The binder covers a largely helical patch on a DUF2867 domain-containing protein from Zoogloea sp., a surface of leucines, prolines and other nonpolar residues with arginines among them. It is a 79-residue minibinder that meets this patch with two helices and the loop between them. Nothing here has been tested at the bench: the structures and all effects on binding are computed.

The target: MKKPIPPSSLLIPAMPAGAWQHSCRLPLPVGEHSIDCVVDAFFAASPPWLKALVALRDKLVGPFGLRRMAGAASGVFRPIARSRREVVLGEDDSHLDFRTSLLILAEPDGKHLVVSTWVRPHNALGRGYLALVGPLHRMIAPVIARAIVRRLAAGARDA

The starting binder: NKKLKKFLKIFLIFFILQLIFFYEYGEEAGYDLEEFEEDMEDMFDVLDALGSPEARRLKRFMKRSFRRFRRLYRRRRRR

Modelled complex:
């Protein structure tokens, strides 16, 4: 099931060799979709349990000197790069770097939303953190992707 | 020490959360049991790197718990 990050993604030039990565894609509803609407939906799509899970993570890792991820729980991913069809968000810190991409990908059978992430740990704490969170990310990212698509579909009906 | 015990408790909590989330969302996420097993090896590697008696005991517990989880998951898997 491990799908590659699309070669056309803005993530690819800076992606470290051997980085932990995950990608998932879903069909977009018929119609015009702007990347700005996708980004708005991404930040709006956080379910309450995800916010609680991230807060728990921040509380548990704070004593070990890792950067608190409260901003990530509130949807603070710093913009790194953008194009007409893609936004890259992410953060660098002393223990790991991560990047998440939201991409509208045109394929022969229609447009898809692609949500991709890579992570580069810098040290043992970063590797430990990744081992703790990586499997959760693989399970949660598709849920978030579906929530984004659902919100875009609802917005298209109301427009 | 006290820091090690706290770290191992956090590690255990996350392991349990991963089992719960995999049970609930694994199939929906397209994340199969073989892939989950491979990712669990990363967690076991962290415990191996610690090398303490406490970490080795936790690893044994997690491996046993994962085998039991795997049996439960196979019995209830919808396919």
């Amino acid at each position: 099931m491990k799908k590659p990050i699309p070669p056309s993604s803005l993530l690819i030039p800076a992606m470290p060799a051997g980085a932990w990565q995950h990608s998932c894609r879903l069909p977009l509803p018929v119609g015009e979709h702007s990347i700005d609407c996708v980004v708005d939906a991404f930040f709006a799509a956080s379910p309450p349990w995800l916010k609680a899970l991230v807060a728990l993570r921040d509380k548990l890792v704070g004593p070990f000197g890792l950067r608190r991820m409260a901003g990530a729980a509130s949807g603070v991913f710093r913009p790194i790069a953008r194009s007409r069809r893609e936004v890259v968000l992410g953060e660098d810190d002393s223990h790991l770097d991560f990047r998440t991409s939201l991409l509208i990908l045109a394929e022969p059978d229609g447009k898809h939303l692609v949500v991709s992430t890579w992570v580069r740990p810098h040290n043992a704490l970063g590797r430990g953190y990744l081992a703790l969170v990586g499997p959760l990310h693989r399970m949660i990212a598709p849920v978030i992707a579906r929530a984004i698509v659902r919100r875009l579909a609802a917005g298209a009906r109301d427009a | 020490n006290k820091k090690l015990k706290k770290f191992l408790k956090i590690f255990l909590i996350f392991f349990i959360l991963q089992l719960i989330f995999f049970y609930e969302y694994g199939e929906e996420a397209g994340y199969d049991l073989e892939e989950f097993e491979e990712d669990m090896e990363d967690m076991f590697d962290v415990l191996d790197a610690l090398g303490s008696p406490e970490a080795r005991r936790l690893k044994r517990f997690m491996k046993r718990s994962f085998r039991r989880f795997r049996r439960l998951y196979r019995r209830r898997r919808r396919r």

Every mutation is in the binder, and each mutant is built on the best design so far and compared with it.

We begin with E38->K in the second helix, where the glutamate forms a salt bridge with the target's K2. Predicted affinity stands about level with that of the starting design, which we keep. The lysine finds no lasting partner, so the bridge seems dispensable, as solvent-exposed ion pairs often are.

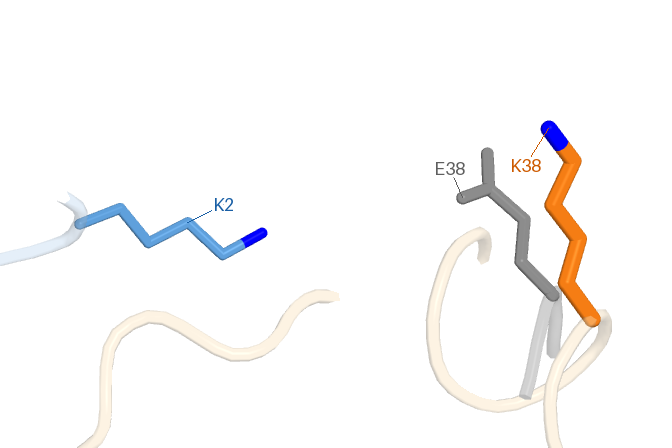
E38->K beside target K2, with the old side chain in gray, the new one in orange and the target in blue. Each close-up shows one of several predicted models, with close polar atoms joined by dashes; the text follows the consensus of the predictions, so the two can differ.

The next mutant combines F7->K, F14->M and Y31->Q. In the first helix, F7 rests on target F64, and F14 on target R57, L132 and L136; the loop's Y31 lies against target P135, R138 and M139. Once these mutations are introduced, the modelled interaction weakens. The binder has no reliable placement, so new contacts cannot be read. Lost aromatic packing is a plausible cause, though no one ring can be blamed.

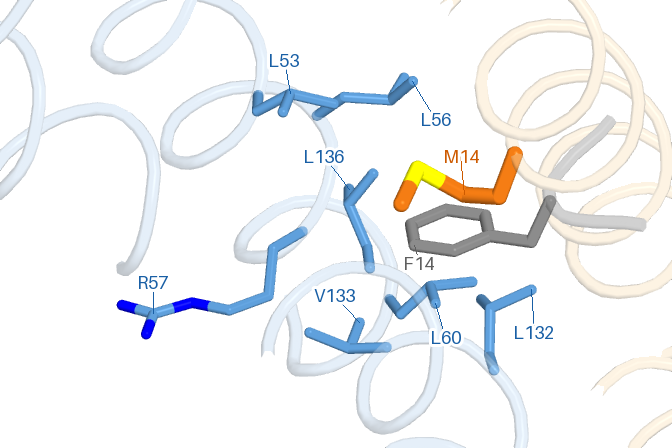
F14->M, with target residues including R57, L132 and L136.

M43->W alters a second-helix methionine that sits against target A131. Introduced alone, it is a large setback for predicted binding, and the docking becomes uncertain. A flexible methionine can mold itself around an alanine, whereas a broad, rigid indole probably lacks room.

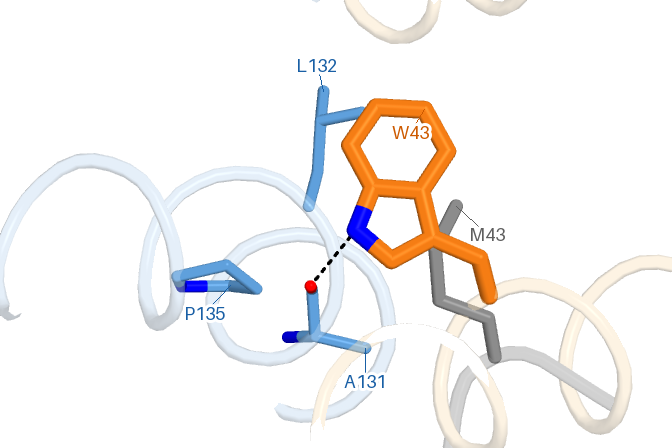
M43->W near target A131, L132 and P135.

M43->W now comes with E35->Q and D39->E. E35 hydrogen-bonds to the backbone of target K2, while D39 touches target P135 and pairs with R138. After these mutations, the binder is expected to bind far more loosely, and it cannot be positioned with confidence. The tryptophan alone could account for this, so we learn little about the other two.

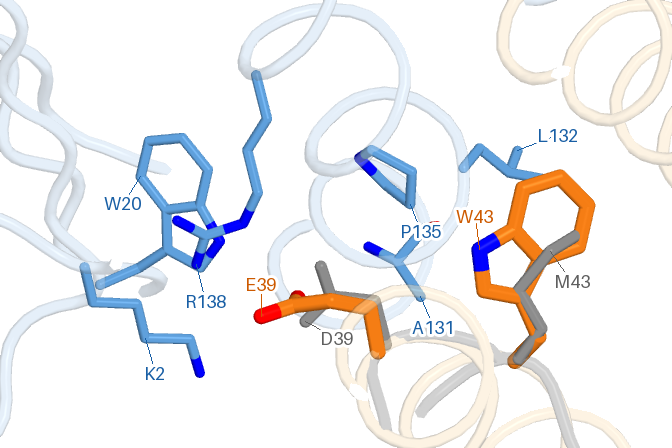
D39->E and M43->W, laid onto the earlier design's pose, with target residues including A131, P135 and R138.

F36->I replaces a second-helix ring that presses on target P135. In this model, it appears to leave the binder much worse at binding, with no dependable pose. Greasiness alone seems insufficient here. Aromatic faces stack well on proline, and the shorter, beta-branched isoleucine may miss that fit or disturb the binder's own packing.

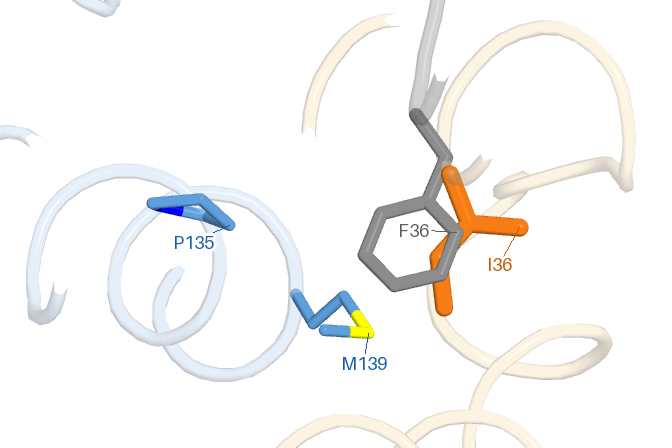
F36->I beside target P135 and M139.

Next come F14->L, A29->H and E35->D. F14 reaches target R57, L132 and L136, A29 nestles against target M139 and P142, and E35 bonds to the target's K2 backbone. Computed affinity falls far below that of the best design so far, and the arrangement of the complex is unclear. Histidine may crowd the alanine's spot, or the shorter residues at 14 and 35 may fall short of their partners.

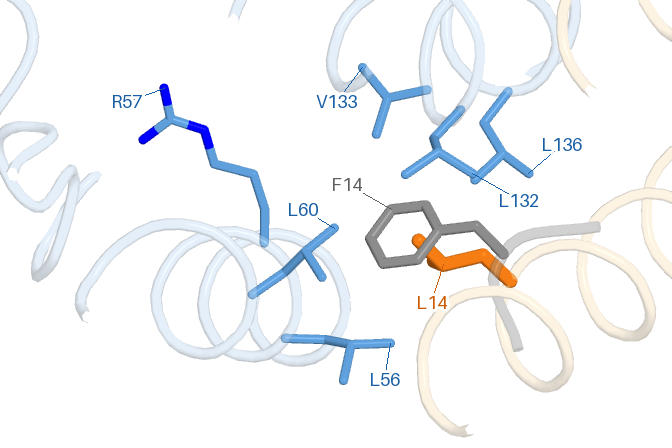
F14->L, with target residues including R57, L132 and L136.

In L17->K, E38->Q and D39->N, the leucine only grazes target L53, L56 and L136, while the acids pair with target K2 and R138, respectively. With these in place, the predicted interaction weakens and no trustworthy pose emerges. Since position 38 tolerates even lysine, suspicion falls on the new charge among leucines or the lost charge beside R138.

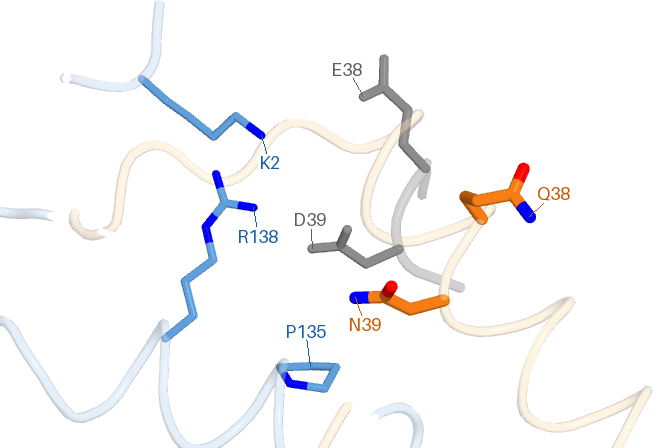
D39->N and E38->Q near target K2, P135 and R138.

F22->Q, E28->Y and Y31->A concern the end of the first helix and the loop. F22 and Y31 both touch target M139, Y31 also covers target P135 and R138, and E28 forms a salt bridge with target R146. Together they are a major setback for modelled binding, leaving the binder's position unresolved. Removing two rings around M139 and the arginine's acidic partner offers several explanations that we cannot separate.

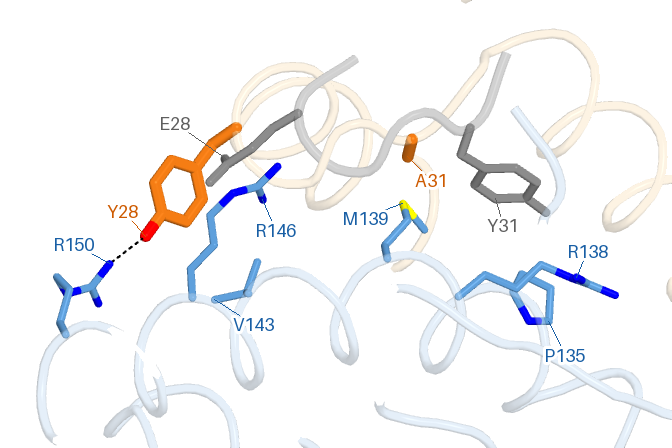
E28->Y and Y31->A, with target residues including P135, R138, M139 and R146.

K6->Q, F11->D and L17->Q all lie in the first helix. K6 brushes target P63, F11 leans on target L132, and L17 skims the target's leucines. After these mutations, the binder is expected to bind much more loosely, and no firm pose is found. Aspartate is a natural suspect, because burying a charge against leucine is costly, but it is not tested alone.

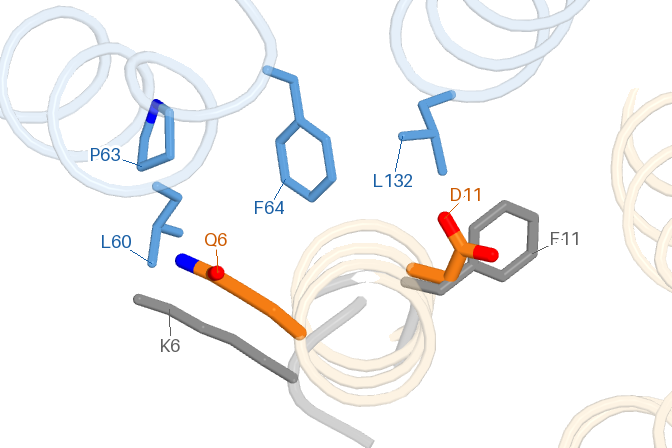
K6->Q and F11->D near target L60, P63, F64 and L132.

Another mutant joins Y31->Q, E35->R and F36->A. Both rings contact target P135, and E35 holds the backbone of target K2. In this model, the binder appears worse at binding, and its placement is doubtful. Uncovering the proline may be responsible, as may adding an arginine near the target's positive charges.

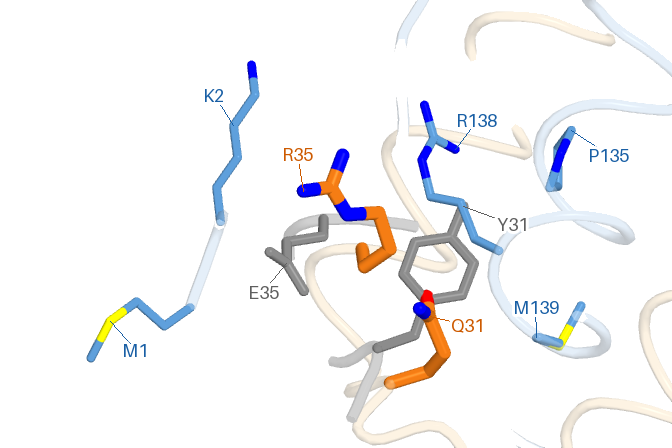
Y31->Q and E35->R, with target residues including K2, P135 and R138.

F11->L, F14->Q and E38->W change two phenylalanines that share target L132, plus the partner of target K2. Predicted affinity ends up far below that of the best design so far, still the starting sequence. There is no credible pose to inspect, but thinner nonpolar cover over the target's L132 and L136 could explain the drop.

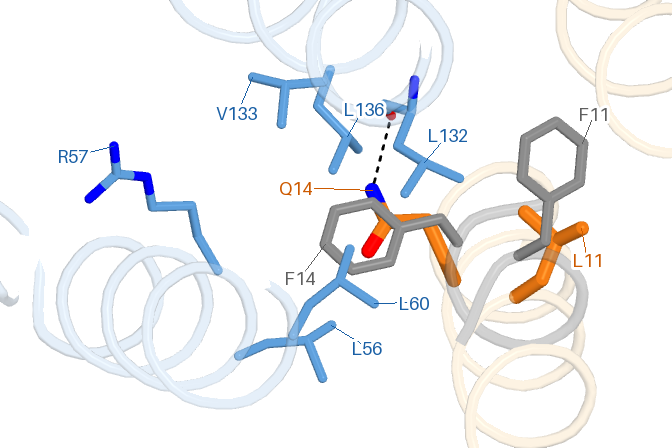
F14->Q and F11->L, with target residues including L132 and L136.

F21->M swaps a first-helix ring that contacts target W49, L136, M139 and I140. Once it is introduced, the computed interaction strengthens, and this becomes the best design so far. The methionine keeps only L136 and M139. Meanwhile, binder L17 settles onto target L136, and binder Q18 gains a hydrogen bond to the backbone of target A131. A slimmer, more pliable side chain may let the helix seat better, even though it touches less itself.

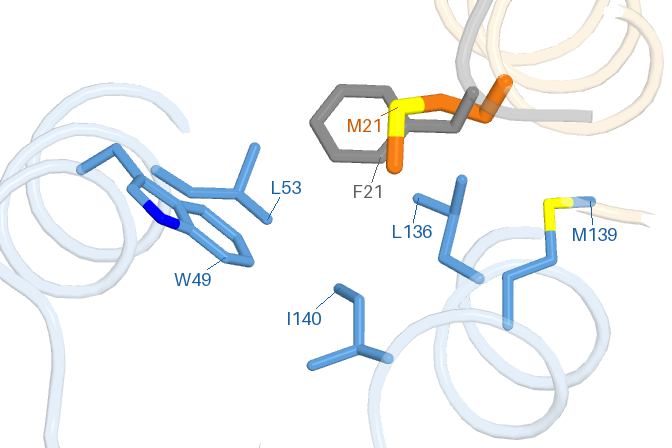
F21->M among target W49, L53, L136, M139 and I140.

With M21 carried forward, Y23->A trims a first-helix residue that has no consistent contact with the target. It is a roughly neutral change for predicted binding and is not kept. The alanine makes no steady contact either, and target M139 trades binder M21 for binder F36. Position 23 seems to contribute little to the interface.

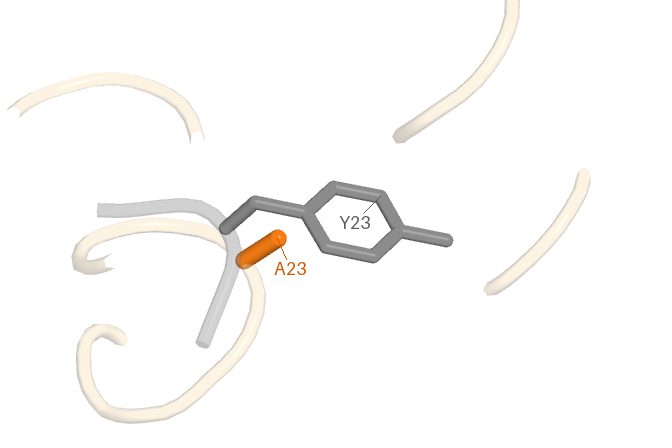
Y23->A, with no target residue close enough to draw.

Next are Q18->S, F22->Y and Y25->F. Q18 hydrogen-bonds to the backbone of target A131 and L132 and rests on P135 and L136. F22 touches target M139, while Y25 has no stable partner at this stage. After these mutations, the binder is predicted to bind more tightly, and all three are kept. Serine makes only glancing contact, Y22 stays on M139, and F25 remains unengaged. In the second helix, E35 gains a salt bridge with target R138, M40 meets target P135, and M43 reaches target L132. The smaller residue at 18 may let that helix settle closer, though the credit belongs to the set.

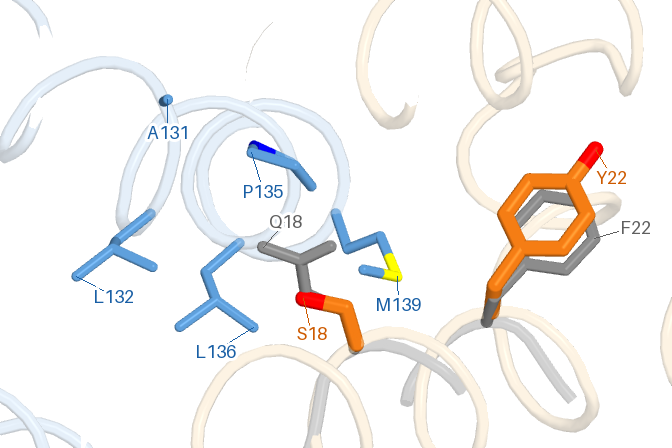
Q18->S and F22->Y near target A131, L132, P135, L136 and M139.

On that design come I13->V, L17->I and D42->Y. I13 has no regular target contact, L17 sits on target L136, and D42 just brushes target A131. In this model, they appear to leave the binder better at binding, and all three are carried forward. Y42 spreads across target R127, L130 and A131, while V13 stays out of contact and I17 only grazes L136. Binder F11 picks up target A131, and M43 lets go of target L132. The tyrosine is the likeliest contributor, since a ring can cover both nonpolar residues and an arginine's stalk, but no mutant isolates it.

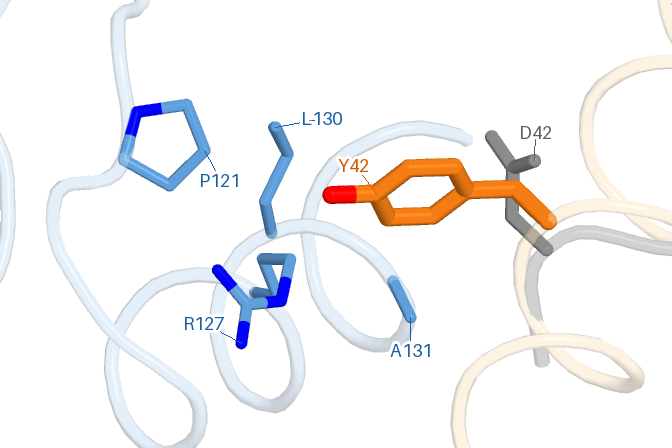
D42->Y beside target P121, R127, L130 and A131.

F11->Q, E38->Q and D39->E follow. F11 now covers target A131 and L132, and the acids still pair with target K2 and R138. Modelled affinity stands far below that of the best design so far, and the pose is no longer dependable. A polar amide may suit the spot at 11 poorly, or the longer acid at 39 may misalign its salt bridge.

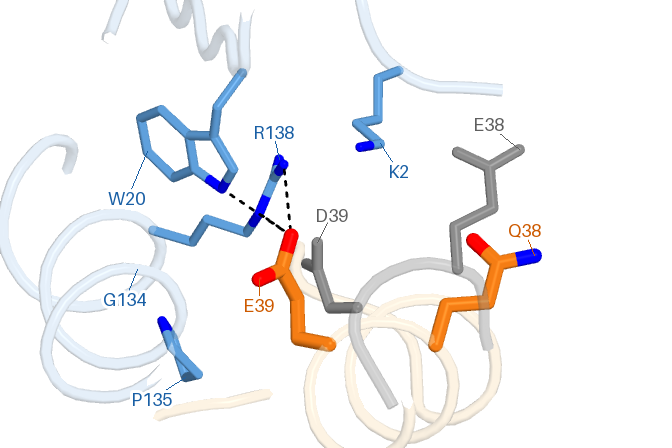
D39->E and E38->Q, with target residues including K2, P135 and R138.

F7->I changes a ring that began on target F64 but by now has no persistent contact. Once it is introduced, the predicted interaction is essentially unaltered, and the mutation is not kept. Isoleucine is similarly unengaged, which may explain the tolerance. Small shifts elsewhere seem to cancel: binder M43 regains target L132, V46 moves from target G128 to A131, F11 loses target A131, and Y42 loses target R127.

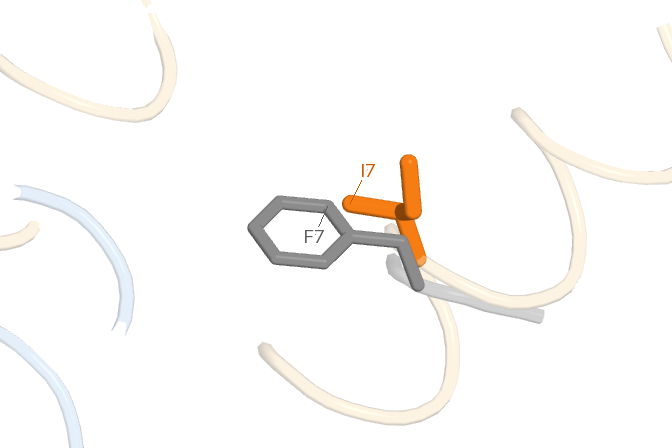
F7->I, with no target residue near enough to show.

The best design overall carries I13->V, L17->I, Q18->S, F21->M, F22->Y, Y25->F and D42->Y. It is predicted to bind far better than the start, with a confidently modelled interface.

Its sequence: NKKLKKFLKIFLVFFIISLIMYYEFGEEAGYDLEEFEEDMEYMFDVLDALGSPEARRLKRFMKRSFRRFRRLYRRRRRR

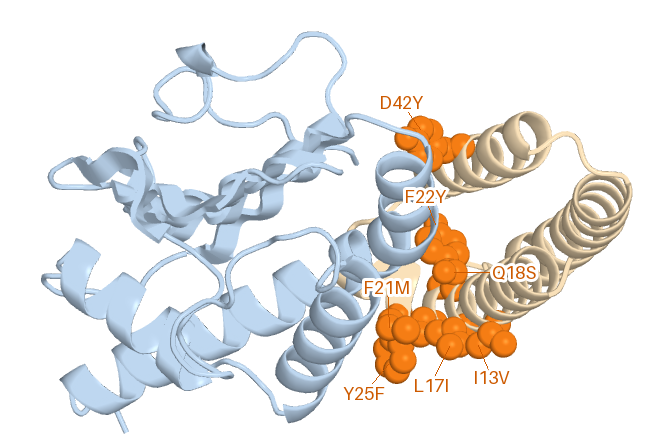
The final complex, with the target in pale blue, the binder in pale orange and side chains that differ from the start as orange spheres.

So what does this target want? The predictions favor nonpolar cover along its A131, L132, P135, L136 and M139. On the binder, that means phenylalanines at 11 and 14, aromatics at 22 and 31, a small residue at 29, and methionines at 21, 40 and 43. Single mutations give the clearest evidence: methionine over phenylalanine at 21, phenylalanine over isoleucine at 36, and methionine over tryptophan at 43. Serine at 18 and tyrosine at 42, the latter reaching target R127 and L130, are favored as members of groups.

Around that core, the favored design places acids at 35 and 39 against target R138, and at 28 against target R146. Binder positions 23 and 38 look more forgiving, as does 7 in the final design. The predictions argue against bulk at 43 and against giving up the ring at 36. More tentatively, because those mutations come in combinations, they also discourage replacing the rings at 11, 14 and 31, putting polar residues at 17, or altering the acids that face the target's arginines.